Tuning a nanobody against a bacterial nucleotidyl transferase domain protein

The starting design is a nanobody that sits on its target, a bacterial polymerase nucleotidyl transferase domain-containing protein, mainly through its CDR3 loop, with help from CDR1. All structures and binding outcomes here are computed, not measured.

Target: MIDIEALKPQIVEKLKPLNPKRIILFGSYAYGTPSEESDLDLCIITESAGTKIEKKSKIRNALKDIVIAKDILVENEEYYLSHSDENWINTALYDARHKGKVLYEQK

Starting design: QVQLQESGGGLVQAGGSLRLSCAASGNTFGIKYMGWYRQAPGKERELVAGILRDGSTKYADSVKGRFTISRDNAKNTVYLQMNSLKPEDTAVYYCAVSLSRYVYNLDDLEYWGQGTQVTVSS

In silico complex, binder last:
């Protein structure tokens, strides 16, 4: 079982060089009961250029020393806000926005 | 760091069947989603079928009832059983995977195979 409270500051430190707008922890480590098989669910909001896959690859590489299976969502703020309102209940983005723990937000 | 190899394509008469396979190798830890996509000449690449590790599936409307996706998690292999084939099924079929279960669009797919040609003659 991963000590999520010890990981939170490490996640923020490793991802800040990518200039994210927000880093959100969601899923079982944020509001559930994690198990040994649980993924680390992260939603990164960013205005960085590039394809979604390029952004995910950079995030995975930045977090490579944290050895746990990861589910990564990457979106810009407009998409995040427009696809996580009440019309999007039961989606991952909705859960990240309304149930997730904001680990970092750019001022 | 994931390599995908498709097999099972070929030429078949309308009404026939084919079974495609795609084996993943390399750093396969954490593959959550495996899927089949196809591209006919002059058309955009489109979803055919996708499957999550837990067996949950999705299908394009055009193939429902005719195609079945399945996977063998121990072998990191995904299969596509294609029955009642039609000339409009002619395309290059691609295997694709994601390390995330959140696959909504083509740009969510992290690794792609080289493709296998399926040709359905009338």

Numbering is sequential along each chain, not by an antibody scheme. The binder's K32 and R101 face an acidic patch formed by target D39, D41 and D71, with binder Y102 nestled alongside. Farther along CDR3, D107, D108 and E110 face a target helix bearing K52, I53, K56 and R60. Each candidate makes one change to the working design, the best so far.

Q: What does Y to V at position 102 do? This CDR3 tyrosine rests against target F26, D71, L73 and A92.

A: The candidate underperforms the starting design in silico. No reliable pose emerges, probably because valine is too small to cover the surface that the ring spans.

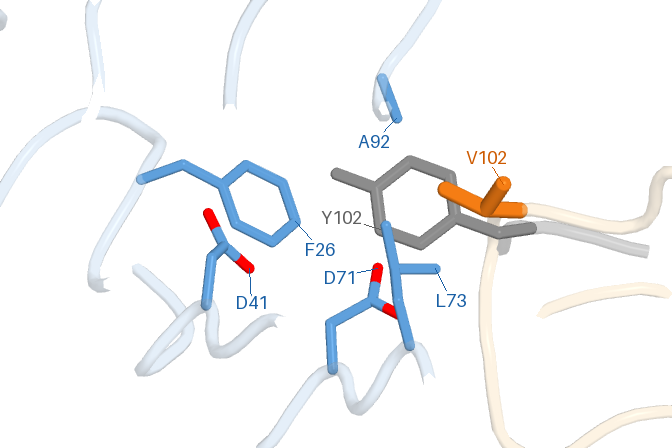
Y to V at position 102 with target F26, D41, D71, L73 and A92, showing the old side chain in gray, the new in orange and target residues in blue. In every panel, a dashed line is a polar contact in that particular model; the text follows the consensus of the predictions, so the two can differ.

Q: How about Y to F at position 104, where the CDR3 tyrosine only grazes target A92?

A: It underperforms in silico, and its placement is uncertain. The missing hydroxyl may matter, but so light a contact does not explain the loss.

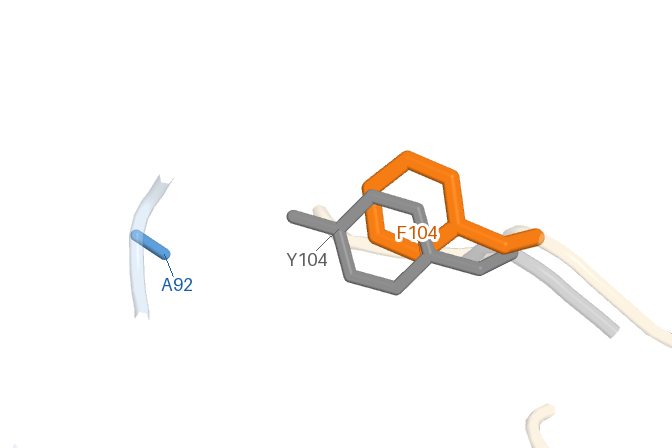
Y to F at position 104, overlaid on the earlier pose, with target A92.

Q: What follows from R to P at position 101? The arginine forms salt bridges with target D39, D41 and D71, and a backbone hydrogen bond to D71.

A: Proline underperforms in silico, leaving no dependable pose. It has neither a charge nor a backbone NH, and it constrains the loop, any of which could upset the fit.

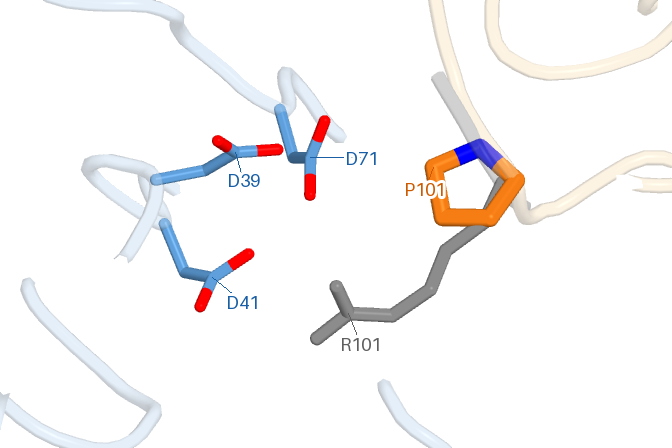
R to P at position 101, with target D39, D41 and D71.

Q: And R to K at position 101, facing the same three aspartates?

A: Lysine outperforms arginine in silico and enters the working design. The backbone bond to target D71 stays, the salt bridges drop out, and binder Y104 gains a hydrogen bond to the backbone of target A92. Perhaps the slimmer cation lets the loop settle better.

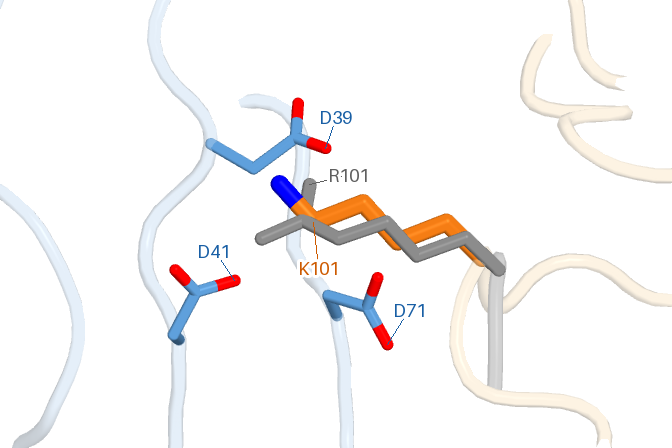
R to K at position 101, with target D39, D41 and D71.

Q: What comes of L to Y at position 109, a CDR3 leucine that brushes target I53?

A: The two are about level in silico, so leucine stays. Tyrosine also just brushes I53. Binder K101 gains salt bridges to target D39 and D41, and Y102 a hydrogen bond to D41, while binder E110 loses its bridge to R60. These shifts may offset one another.

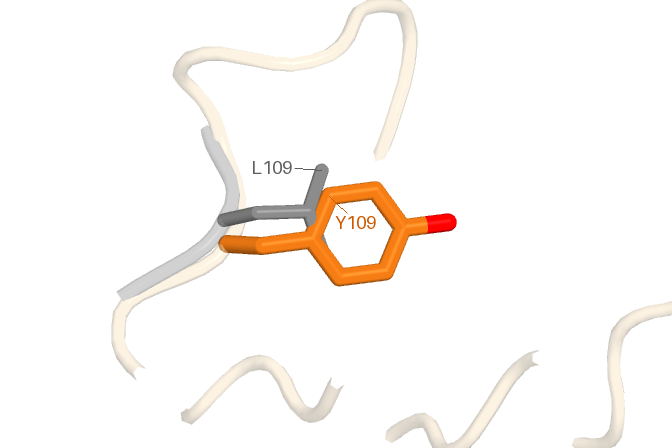
L to Y at position 109, with no target residue near enough to draw.

Q: How does Y to R at position 102 fare, replacing the ring against target F26, D71, L73 and A92?

A: It underperforms badly in silico and cannot be placed with confidence. Despite the nearby aspartates, a flexible cation seems a poor substitute for a ring on this largely nonpolar surface.

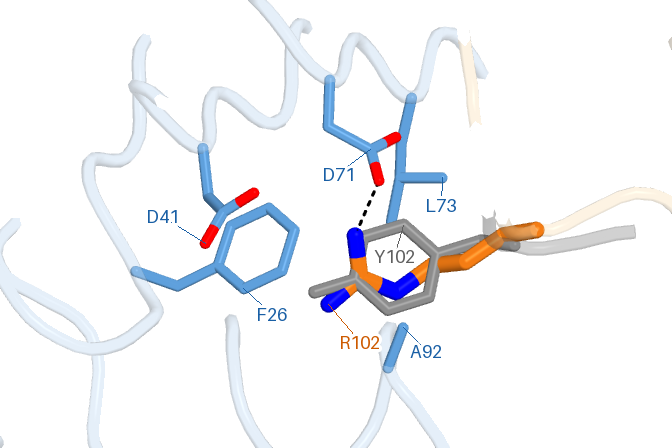
Y to R at position 102, with target F26, D41, D71, L73 and A92.

Q: What about K to H at position 32? This CDR1 lysine lies against target D39, forms a salt bridge with it and hydrogen-bonds to the backbone of K70.

A: In silico, histidine underperforms. The pose becomes uncertain, likely because a shorter, mostly neutral side chain cannot maintain those links.

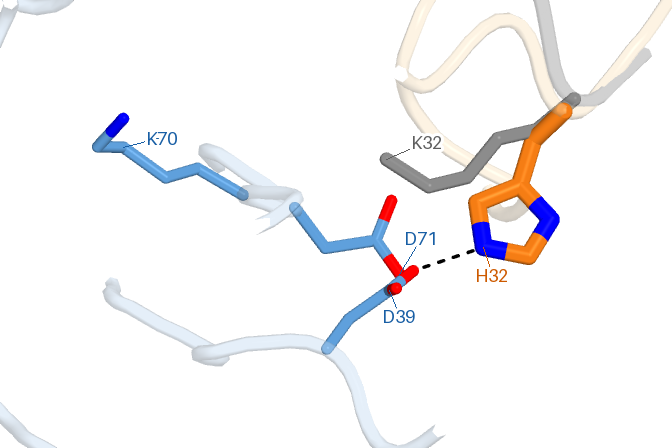
K to H at position 32, with target D39, K70 and D71.

Q: What happens with Y to L at position 102, again beside target F26, D71, L73 and A92?

A: Leucine underperforms by a wide margin in silico, with no trustworthy pose. Taken with valine and arginine, this suggests that the site needs tyrosine's flat ring, its hydroxyl or both.

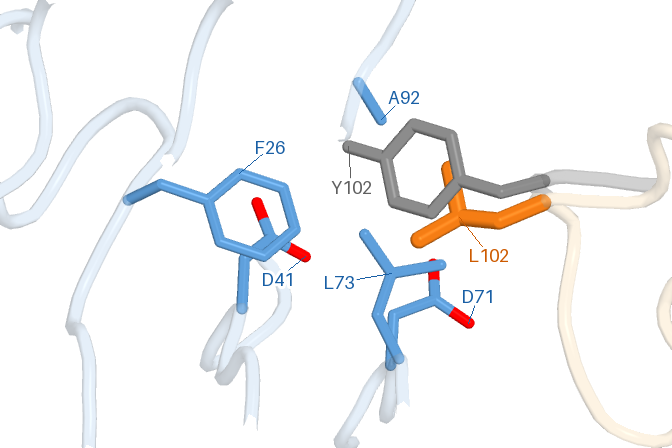
Y to L at position 102, with target F26, D41, D71, L73 and A92.

Q: What is the effect of D to S at position 107, where the CDR3 aspartate forms a salt bridge with target K52?

A: Little changes in silico, and aspartate is kept. Serine only skims K52 and I53, so the bridge appears to contribute little, as is common for exposed charge pairs.

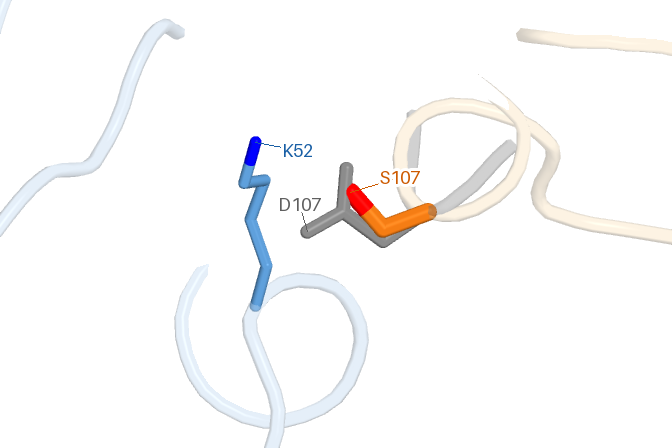
D to S at position 107, with target K52.

Q: And L to M at position 99, a CDR3 leucine leaning on target R60?

A: This is roughly a tie in silico, and leucine remains. Methionine lightly touches target R60 and K70, and presumably serves as a similar nonpolar filler.

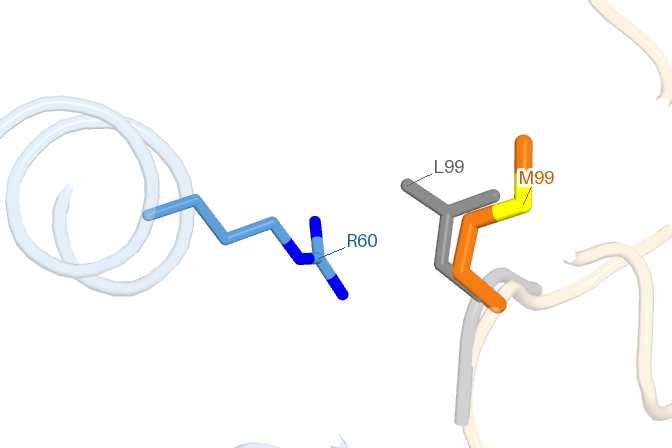
L to M at position 99, with target R60.

Q: What does L to F at position 109 bring, given leucine's faint contact with target I53?

A: It performs about the same in silico and is not adopted. The contact stays faint, and binder E110 loses its bridge to target R60. Position 109 seems too peripheral for a ring to help.

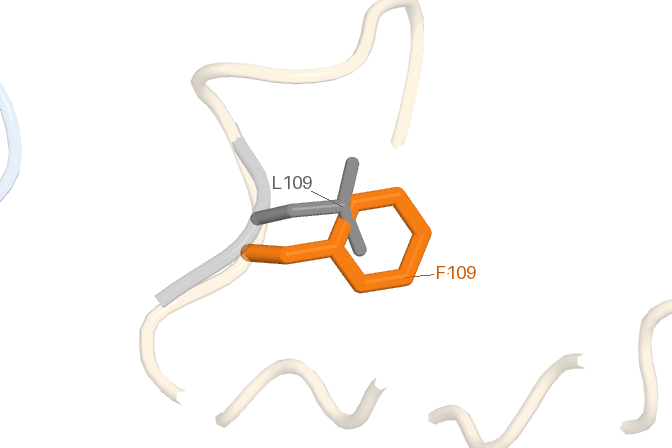
L to F at position 109, with no target residue near enough to draw.

Q: How does E to D at position 110 turn out? The CDR3 glutamate rests on target I53 and forms a salt bridge with R60.

A: The candidate outperforms the working design in silico and replaces it. Aspartate still rests on I53 but pairs with target K56. Binder K32 and K101 gain bridges to target D71 and D39 respectively, and Y102 gains a hydrogen bond to D41, while binder D107 and D108 let go of K52. The shorter acid may seat the loop more snugly against the acidic patch.

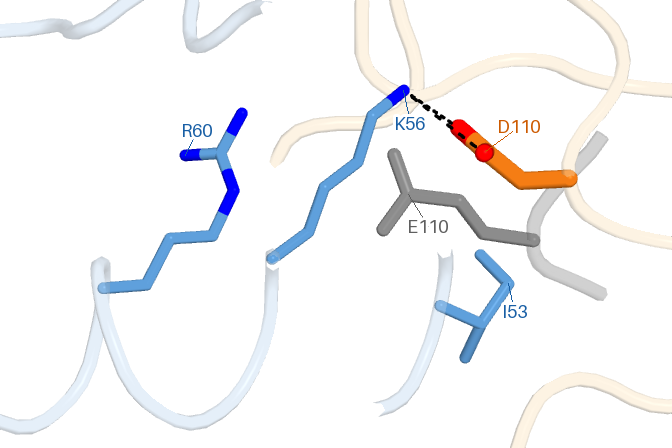
E to D at position 110, with target I53, K56 and R60.

Q: What about D to L at position 110, where aspartate meets target I53 and pairs with K56?

A: Leucine underperforms sharply in silico, and no clear pose forms. It could suit I53, but leaving K56 without its partner probably costs more.

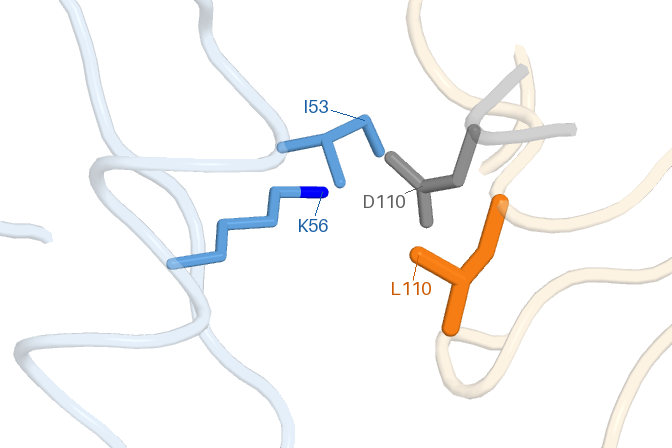
D to L at position 110, with target I53 and K56.

Q: What results from S to E at position 98, a CDR3 serine with no consistent target contact?

A: In silico it underperforms heavily and lacks a reliable pose. The contacts offer no explanation, though a larger, charged residue might disturb the base of the loop.

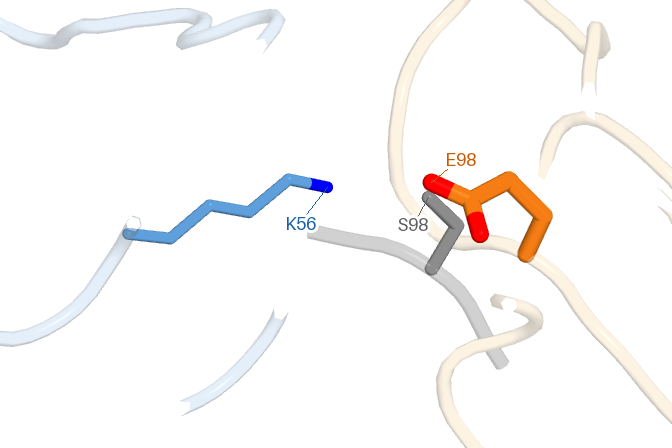
S to E at position 98, with target K56.

Q: What does N to I at position 105 do? The CDR3 asparagine hydrogen-bonds to target Y79.

A: Isoleucine outperforms it in silico and is carried forward. It settles against target W88, and nonpolar contact with that broad ring is plausibly worth more than the hydrogen bond. Binder Y104 stops packing against target A92, and binder D108 no longer sits near the like-charged target E75, which may also help.

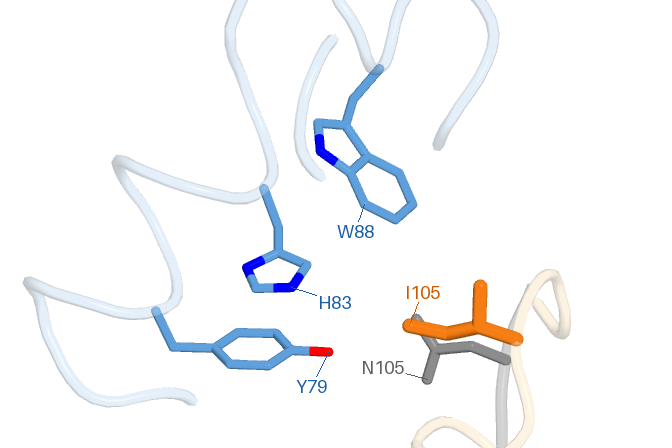
N to I at position 105, with target Y79, H83 and W88.

Q: And L to D at position 99, where leucine now rests on target I53?

A: The change underperforms greatly in silico, even though aspartate forms salt bridges with target K56 and R60 and binder Y104 packs against A92 again. Since methionine was tolerated earlier, the likely cost is losing nonpolar cover and burying a charge.

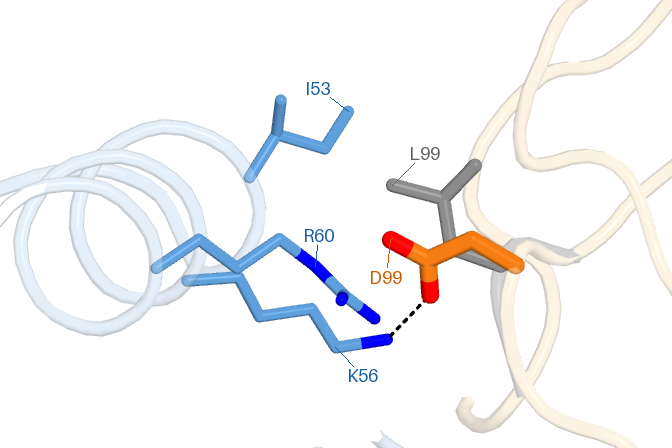
L to D at position 99, with target I53, K56 and R60.

Q: How does D to F at position 110 fare, replacing the aspartate against target I53 and K56?

A: Phenylalanine underperforms severely in silico, with no convincing pose. As with leucine, the result suggests that this position needs a negative charge.

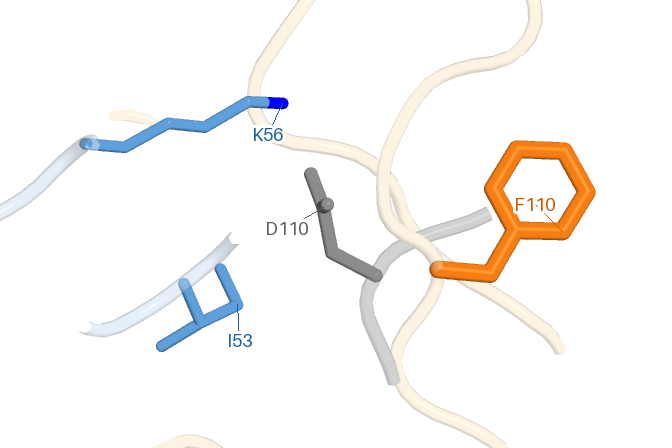
D to F at position 110, overlaid on the earlier pose, with target I53 and K56.

The best design overall carries R to K at position 101, E to D at position 110 and N to I at position 105. It far outperforms the starting design in silico, and its predicted interface is of moderate confidence.

Final design: QVQLQESGGGLVQAGGSLRLSCAASGNTFGIKYMGWYRQAPGKERELVAGILRDGSTKYADSVKGRFTISRDNAKNTVYLQMNSLKPEDTAVYYCAVSLSKYVYILDDLDYWGQGTQVTVSS

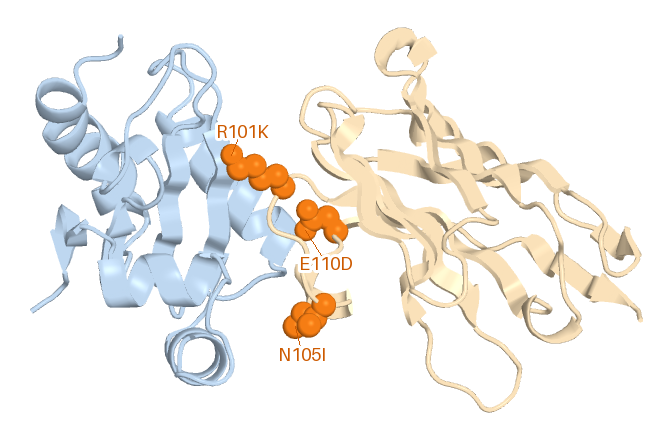
The whole final complex, with the target in pale blue, the binder in pale orange and side chains that differ from the start as orange spheres.

At the target's acidic patch, the predictions favor lysines at binder positions 32 and 101, both pairing with target D39, along with hydrogen bonds to D71 from binder S100 and the backbone of K101. They favor tyrosine at 102, covering target F26 and A92 and bonding to D41, and tyrosine at 104, reaching the backbone of A92. Target W88 is best met by nonpolar isoleucine at 105. On the helix, they favor a nonpolar residue at 99 against target I53, which binder Y111 also touches, and a short acid at 110 for target K56.

Binder positions 107 and 109 tolerate the changes tried. The predictions argue against histidine at 32, proline at 101, replacing either tyrosine at 102 or 104, nonpolar residues at 110, and acids at 98 or 99, even where an acid adds salt bridges.